Biochemist: How does this 84-residue minibinder sit on its target, a site-specific integrase from Brevibacillus laterosporus?

Target: MSKQSIQDYTKVVGFHTPTVHKAILSILKERGGASKNTATSYQQHIEQFFGYTRRKKINELHSDDLIVTRQEVVEYRDYLVNLTDKFGKKRYTNSSINTKIYAMKSLYDFLPDYKYQVDSSVFKLIPLKAKDSKPIGFLNWNEMQQIIRKVKEQRKGWEKSIILTLAAQTAIRKDALFNLERAGVLLLNDVPIIKAYDKRGILDTKPIPIPIYNELMEFIKVHGERERVFTIRSQATLNNTIAKACEELQISKDRKITFHSFKKGSVDTTQKVFKDVKITQQHANHANPSTTLNIYTDSIHDYKMMPSFLLGQEIDLSKLEEMTKEEIINVIQGLDMGIKAEIARKINK

Starting design: SEEEKIKEEMEEYVKFVRENPDNLDKIEDEEARESLQLYAFLLLLLYEDYKASGGEIDDEDGYDAAWDGENVADGLEIYLGIKP

Backbone model:
């Protein structure tokens, strides 16, 4: 055989081995659905990885390009974590990043079936915690209280802090809260009540804690007992003040915290504390008047049990010290099954 | 128009929530799961009121629906990597 014939035979024999590109496409066709990604998403993850680590498209890869170190995988993940879009928003969630890394591990698990000897364990990283990523616009109770405190410290911050306090406490609709009248701030049998009409004339009635009522009444007194309690008419003014408070608290702009976050934070906190969708729906001021009417008629003794009265309060259980064992058992047995289950869990530690 | 955009966003988010009913249950973080399930429920309630009114929604309810829908969609992406 001539040197020329040997070279020609070698090219033909090498043609029988699938290219890296063909191997990847075969794996995508067979495995794409099994990873819970679409085949398109799976290919996009692979293209993104090699675009970063090798500056190559998958059709340009050679076998040496497949030899990836754990350090390269870590650097790629760090790159994804820090990537922002053109608006400055974090480009990918921690969960999305974990999916991208898992897609690469899945690819590498099957490459040896196509005669490419690679180590998929380089992609076996401790997953990023999804818990560290929060939904846009979300605030928990403690964050709301911290922002309110910072807002109060700012120039002309007293009115703004009271509006935010009421939003967090009562979840009253924006227009009803801005249009609150002095006549809508009542003390009924020692229970402070806020009554406010929204722009459609629907009444929202919420009890509030005495400390908040006292501060609201002092604000009203100092400002000449105006018929309309607040001067602010739009959330734009509040949003600027909230943004400054968030900056001081190192709460990222990517979370897009606004005035609306306080109403939704109130609703979210209510569900987490009371674990009752009906109570939470009523607190959220759903627009259906017939739902509101069902509770109204028994209301004075029920006010002290409403979320807008209880949130942020320590519940006084000192009377337990005066009760017999049998009396305490009877009270516990009268509670909802979910509450009794929690008590049982705690006593059986 | 702005009103038409709000209605379109609400309908798209409602469709997304209805097409992904089991996905919220897969979120392991209990606090996040409960919040997003609540937001999905409230979105669907607002949608029922919107339908009952013959396709009318005021601006505050429209804002609430958009907020609830966006948060469910973002939460599915953050916790599960699912895009709308």
């Amino acid at each position: 055989m001539s040197k020329q014939s040997i070279q020609d035979y070698t090219k033909v024999v090498g043609f029988h081995t699938p290219t890296v590109h063909k191997a990847i496409l075969s794996i995508l066709k067979e495995r794409g659905g099994a990873s819970k990604n679409t085949a398109t998403s799976y290919q996009q993850h692979i293209e993104q990885f090699f675009g970063y680590t090798r500056r190559k498209k998958i059709n340009e890869l050679h076998s040496d390009d497949l030899i990836v170190t754990r350090q390269e995988v870590v650097e790629y993940r760090d790159y994804l974590v820090n990537l922002t879009d053109k608006f400055g928003k974090k480009r990918y969630t921690n969960s999305s990043i974990n999916t991208k890394i898992y897609a690469m591990k899945s690819l590498y698990d099957f490459l040896p079936d196509y005669k490419y000897q690679v180590d998929s364990s380089v992609f076996k990283l401790i997953p990023l915690k999804a818990k560290d990523s929060k939904p846009i616009g979300f605030l928990n109770w403690n964050e709301m209280q911290q922002i309110i405190r910072k807002v109060k410290e700012q120039r002309k911050g007293w009115e703004k802090s009271i509006i935010l306090t009421l939003a967090a406490q009562t979840a009253i609709r924006k227009d009803a809260l801005f249009n609150l009248e002095r006549a809508g701030v009542l003390l009924l049998n020692d229970v402070p009540i806020i009554k406010a009409y929204d722009k459609r004339g629907i009444l929202d009635t919420k009890p509030i804690p005495i400390p908040i009522y006292n501060e609201l009444m002092e604000f009203i007194k100092v400002h000449g007992e105006r018929e309309r309690v607040f001067t602010i008419r739009s959330q734009a003014t509040l949003n600027n003040t909230i943004a400054k408070a968030c900056e001081e608290l190192q709460i990222s702009k990517d979370r897009k915290i606004t005035f609306h976050s306080f109403k939704k934070g109130s609703v979210d906190t209510t569900q987490k504390v009371f674990k009752d969708v009906k109570i939470t729906q009523q607190h959220a001021n759903h627009a259906n008047p017939s739902t509101t009417l069902n509770i109204y008629t028994d209301s004075i003794h029920d006010y002290k049990m409403m979320p807008s009265f209880l949130l942020g309060q320590e519940i006084d259980l000192s009377k337990l010290e005066e009760m017999t064992k049998e009396e305490i058992i009877n009270v516990i047995q009268g509670l909802d099954m979910g509450i009794k289950a929690e008590i049982a869990r705690k006593i059986n530690k | 128009s702005e009103e038409e955009k709000i209605k379109e966003e609400m309908e798209e988010y409602v469709k997304f929530v209805r097409e992904n009913p089991d996905n919220l249950d897969k979120i392991e973080d209990e606090e996040a799961r409960e919040s997003l399930q609540l937001y999905a429920f409230l979105l669907l309630l607002l949608y029922e009121d919107y339908k009952a009114s013959g396709g009318e929604i005021d601006d505050e309810d429209g804002y609430d629906a958009a907020w609830d829908g966006e948060n469910v969609a973002d939460g599915l992406e953050i916790y599960l990597g699912i895009k709308p």

Structural biologist: The structures are computed, and each outcome comes from comparing modelled interfaces, with nothing measured. Binder helix 3 lies against the target's Val267, Gln271 and Val277. Acidic residues in and just before helix 4 meet the target's Arg173, Arg200, Lys263 and Lys264, and the rest of that helix follows the target loop from Gly137 to Ala130.

Biochemist: What do Glu34→Asn and Tyr63→Pro do in the first trial?

Structural biologist: Together they are predicted to be strongly deleterious. Binder Glu34 grazes target Lys275, and Tyr63 rests against target His260. The variant cannot be placed reliably. Proline may disrupt helix 4, but its effect is not isolated.

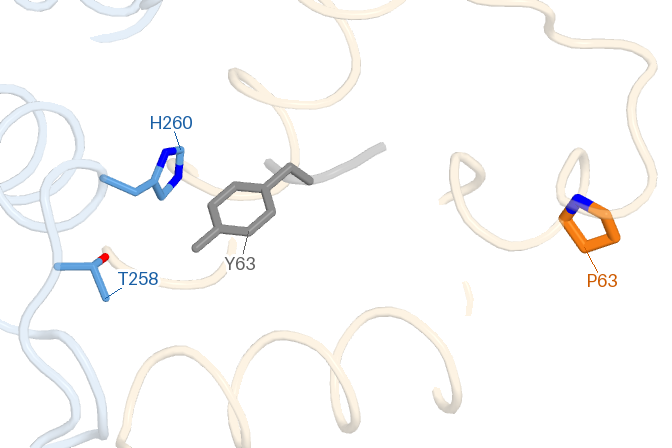
Tyr63→Pro overlaid on the earlier pose, with the old side chain gray, the new one orange, and target Thr258 and His260 blue. Each close-up shows one of several predicted models, with close polar atoms joined by dashes; the discussion ignores those that don't recur across predictions.

Biochemist: What about Tyr79→Arg with Leu80→Ile, in helix 4?

Structural biologist: This pair is also predicted to be strongly deleterious. Originally Tyr79 touches target Ala130, while Leu80 has no consistent partner. Without a dependable pose for the variant, the cause stays open.

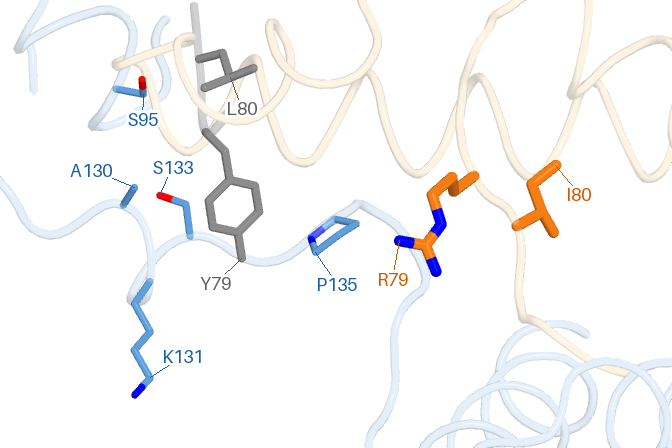
Tyr79→Arg and Leu80→Ile on the earlier pose, near target Ala130 and Ser133.

Biochemist: And Asp68→Glu with Tyr79→Met?

Structural biologist: That is predicted to be deleterious. It alters helix 4's salt bridge partner for target Lys264 and its contact with target Ala130, but the resulting pose is too uncertain to interpret.

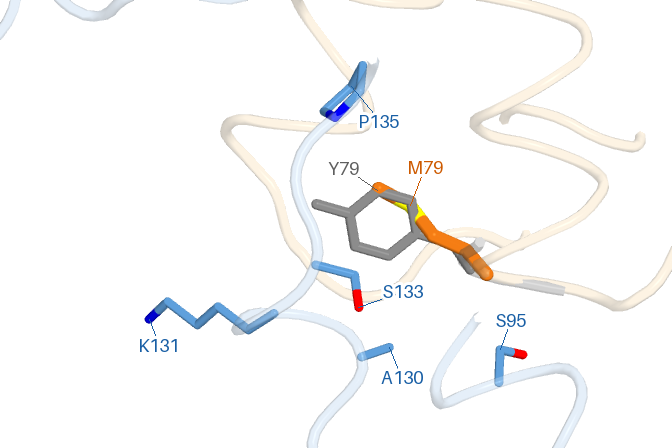
Tyr79→Met on the earlier pose, near target Ala130 and Ser133.

Biochemist: How do Glu12→Ala in helix 1 and Lys83→Pro in the tail fare?

Structural biologist: They are predicted to be beneficial, giving the best design so far. Neither old residue holds a steady contact, whereas Ala12 brushes target Ala34 and Pro83 nestles against target Tyr42 and Tyr102. Binder Tyr39, Leu42 and Glu77 also gain contacts. Proline's ring suits aromatic surfaces, though either mutation could be responsible.

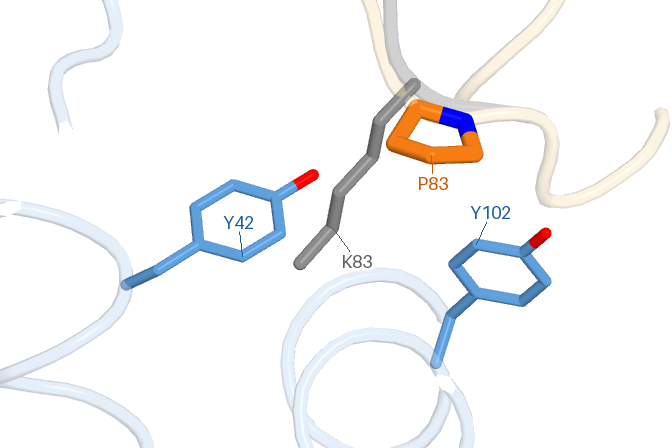
Lys83→Pro beside target Tyr42 and Tyr102, with the old binder overlaid on the new pose.

Biochemist: Building on that, what does Asp61→Thr do?

Structural biologist: It is predicted to be deleterious. This helix 4 aspartate bridges target Arg173 and Arg200, while threonine only hydrogen-bonds to Arg173. The missing charge probably matters.

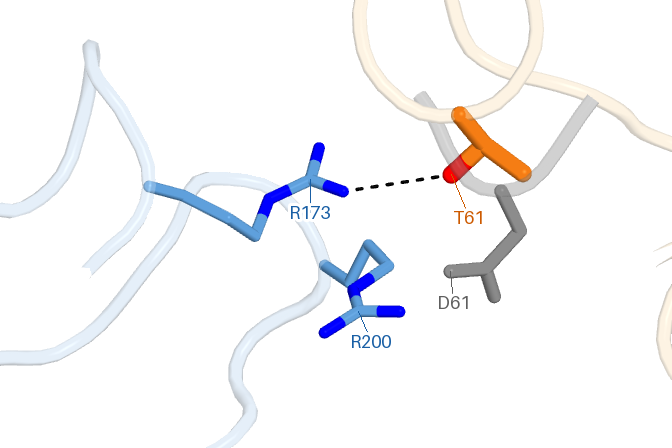
Asp61→Thr beside target Arg173 and Arg200.

Biochemist: And Tyr63→Glu?

Structural biologist: This mutation is predicted to be beneficial and joins the best design so far. Glutamate keeps tyrosine's contact with target His260 and adds a salt bridge to target Lys174. That apparently outweighs losing binder Glu77's hydrogen bond to target Thr99.

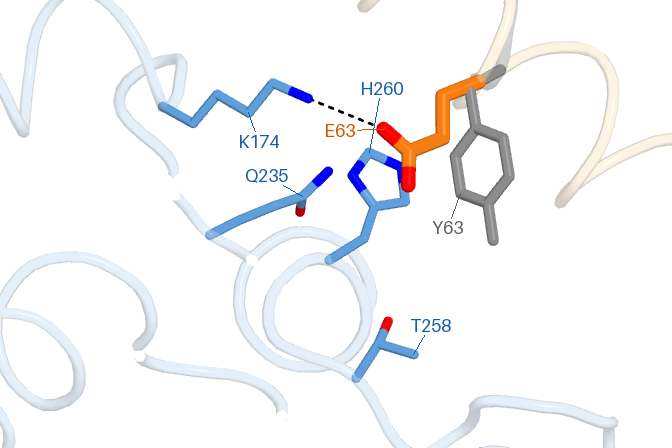
Tyr63→Glu beside target Lys174, Gln235 and His260.

Biochemist: What happens with Leu38→Asn in helix 3?

Structural biologist: The predicted effect is deleterious. Leucine lies against target Val267 and Gln271. Asparagine keeps the latter and hydrogen-bonds to target Asp268, while contacts elsewhere rearrange. A polar bond seems a poor exchange for nonpolar packing here.

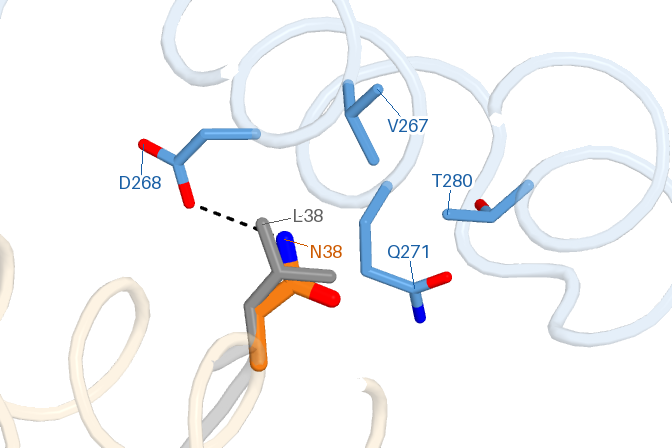
Leu38→Asn near target Val267, Asp268 and Gln271, with the old binder overlaid on the new pose.

Biochemist: And Asp58→Leu, in the loop before helix 4?

Structural biologist: It is predicted to be strongly deleterious, with no trustworthy pose. Aspartate pairs with target Arg173 and touches target Lys199, and leucine has no charge to offer these basic neighbours.

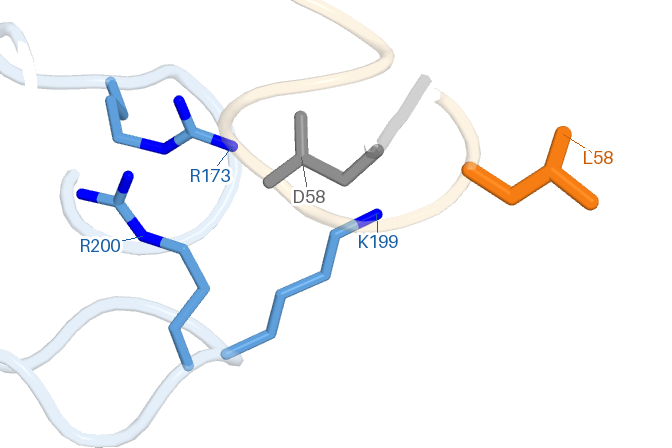
Asp58→Leu on the earlier pose, near target Arg173, Lys199 and Arg200.

Biochemist: How about Asp64→Ser with Asp74→Glu, both in helix 4?

Structural biologist: The prediction is strongly deleterious. Asp64 hydrogen-bonds to target His260 and bridges target Lys263 and Lys264, whereas serine only skims His260 and Lys264. Binder position 74 loses a faint contact with target Ile136. The lost salt bridges are the likelier cause, though the trial cannot separate the mutations.

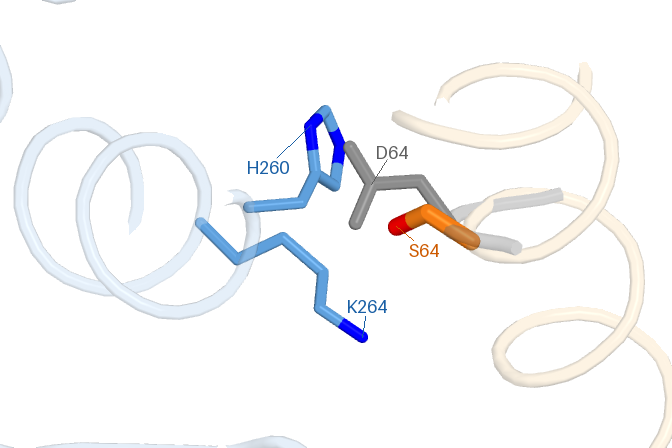
Asp64→Ser near target His260 and Lys264, with the old binder overlaid on the new pose.

Biochemist: What does Asp58→Glu do?

Structural biologist: It too is predicted to be strongly deleterious, and its placement is unreliable. Since both glutamate and leucine fare badly, the pairing with target Arg173 may need aspartate's short reach as well as its charge.

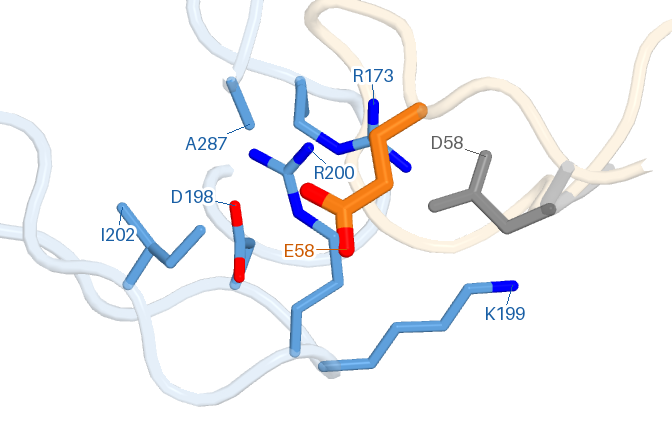
Asp58→Glu on the earlier pose, near target Arg173, Lys199 and Arg200.

Biochemist: And Leu42→Ser, in helix 3?

Structural biologist: Serine is predicted to be deleterious. It replaces light contacts with target Val267 and His286 by a hydrogen bond to that histidine. The binder shifts, however, and its Trp67 loses target Phe138, which may explain the cost.

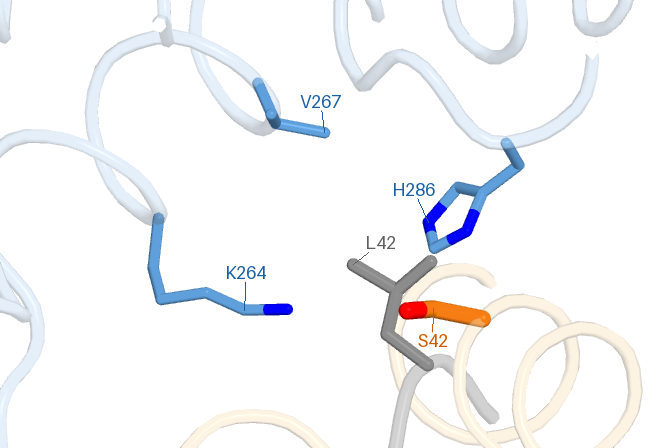
Leu42→Ser beside target Val267 and His286.

Biochemist: What about Glu60→Ile, early in helix 4?

Structural biologist: A strongly deleterious effect is predicted. Despite lying near the target's acidic Asp175, glutamate hydrogen-bonds to the backbone of target Lys174 and pairs with target Lys263. Isoleucine can do neither, and only grazes target Arg173 and Asp175.

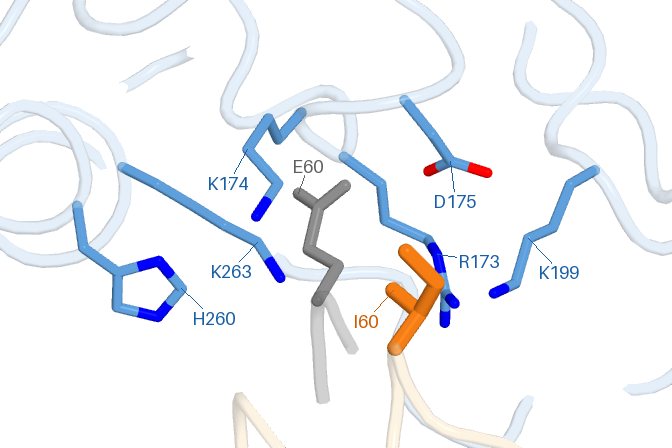
Glu60→Ile among target Arg173, Lys174, Asp175 and Lys263.

Biochemist: And Asp68→Phe with Ile78→Lys, further along?

Structural biologist: They are predicted to be strongly deleterious, leaving no convincing pose. Phenylalanine cannot keep the salt bridge to target Lys264, and lysine adds charge where isoleucine lightly meets target Ser95 and Ser133. Either could hurt.

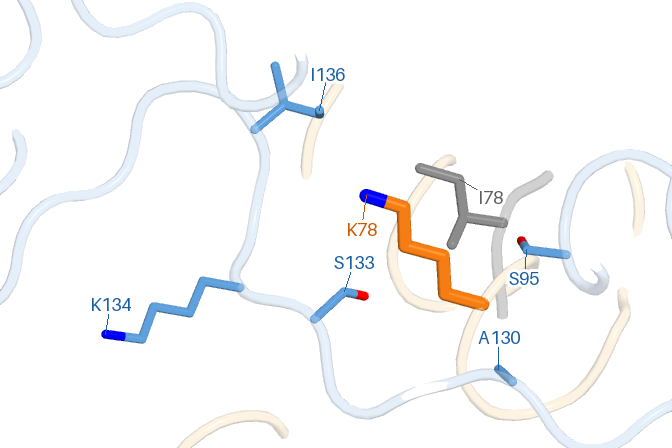
Ile78→Lys near target Ser95, Ala130 and Ser133.

Biochemist: How does Glu34→Gln in helix 3 compare?

Structural biologist: It is predicted to be neutral and is not carried forward. A glancing contact with target Lys275 disappears, suggesting that it contributes little.

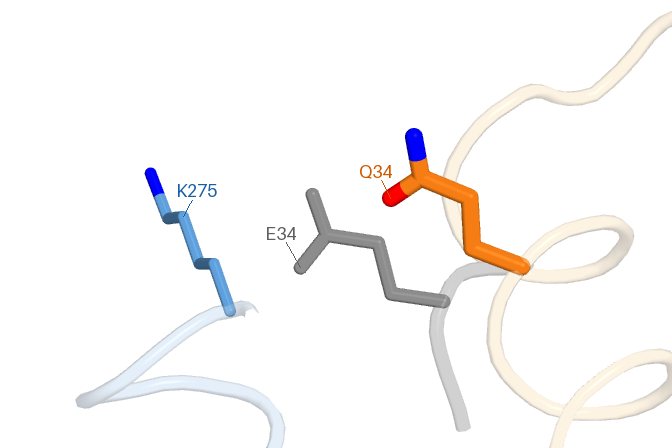
Glu34→Gln near target Lys275.

Biochemist: What about Glu34→Leu with Asp64→Tyr?

Structural biologist: That combination is predicted to be strongly deleterious. Leu34 brushes target Lys272 instead of Lys275. Tyr64 still lies against target His260, Lys263 and Lys264, but without aspartate's hydrogen bond and salt bridges. Bulk probably cannot replace charge there, although Leu34 may contribute.

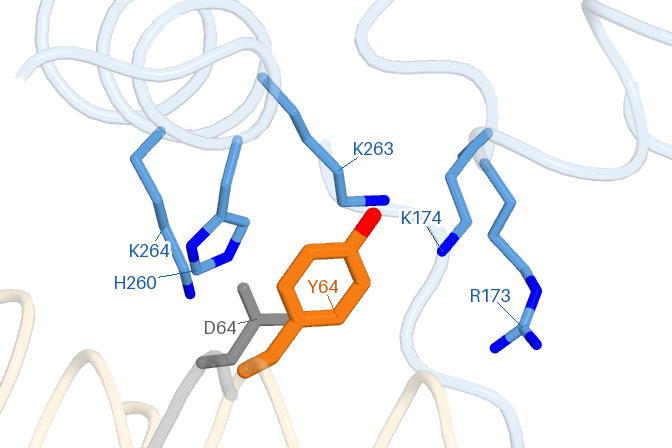
Asp64→Tyr beside target His260, Lys263 and Lys264.

Biochemist: And Asp64→Asn with Asp68→Ala?

Structural biologist: Again the prediction is strongly deleterious. There is no reliable pose to inspect, but removing both acids that pair with target Lys264 is a plausible cause.

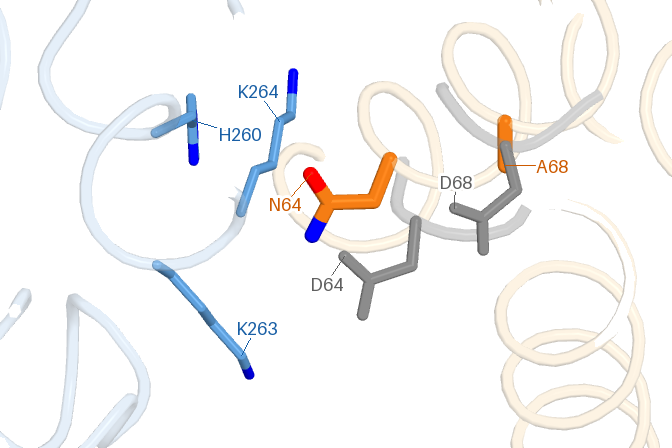
Asp64→Asn and Asp68→Ala near target His260, Lys263 and Lys264.

Biochemist: How do Asp61→Glu and Asp74→Ser fare?

Structural biologist: They are predicted to be beneficial, and both are kept. Glu61 retains the salt bridge to target Arg200 but loses the one to Arg173, while Ser74 skims target Ile136 as aspartate does. These contacts do not explain the gain.

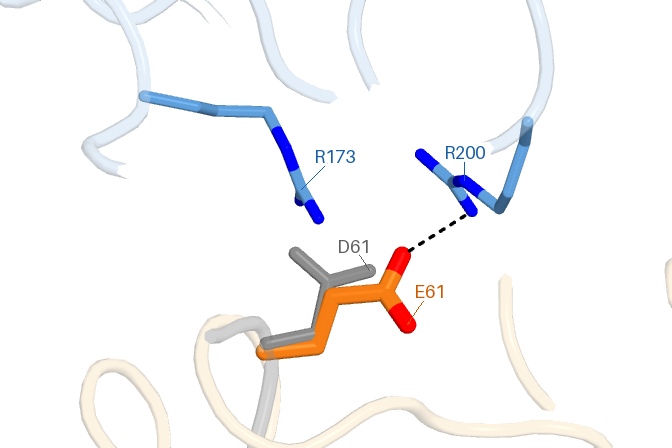
Asp61→Glu beside target Arg173 and Arg200.

Biochemist: Which design ranks highest overall?

Structural biologist: The one combining Glu12→Ala, Asp61→Glu, Tyr63→Glu, Asp74→Ser and Lys83→Pro. It is predicted to be far better than the start, with a confidently modelled interface.

Final design: SEEEKIKEEMEAYVKFVRENPDNLDKIEDEEARESLQLYAFLLLLLYEDYKASGGEIDDEEGEDAAWDGENVASGLEIYLGIPP

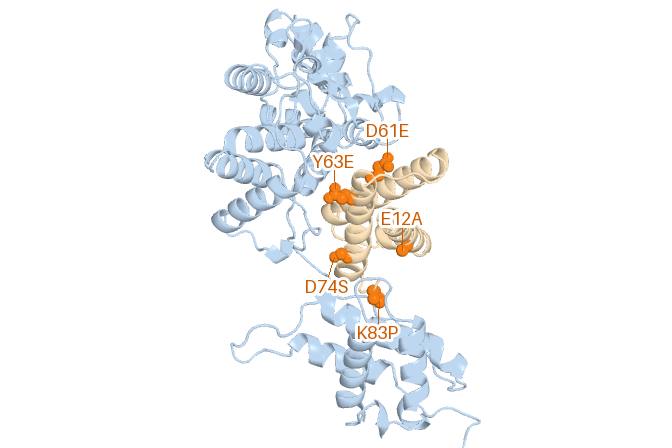
The final complex, with the target pale blue, the binder pale orange and side chains that differ from the start as orange spheres.

Biochemist: So what does this target want from a binder?

Structural biologist: The predictions favor an acidic cluster facing the target's Arg173, Lys174, Arg200, Lys263 and Lys264, with aspartate at binder positions 58, 64 and 68 and glutamate at 60, 61 and 63. They also favor nonpolar contacts around it, from binder Leu38 and Leu42 and probably from Pro83 against the target's tyrosines. Binder Trp67 sits against target Gly137 and Phe138, though it is never varied.

They argue against removing those charges, lengthening Asp58, or trading the helix 3 leucines for small polar residues. Proline within helix 4 and replacements for Asp64, Asp68, Ile78 or Tyr79 also look unfavorable, although that evidence comes only from paired mutations.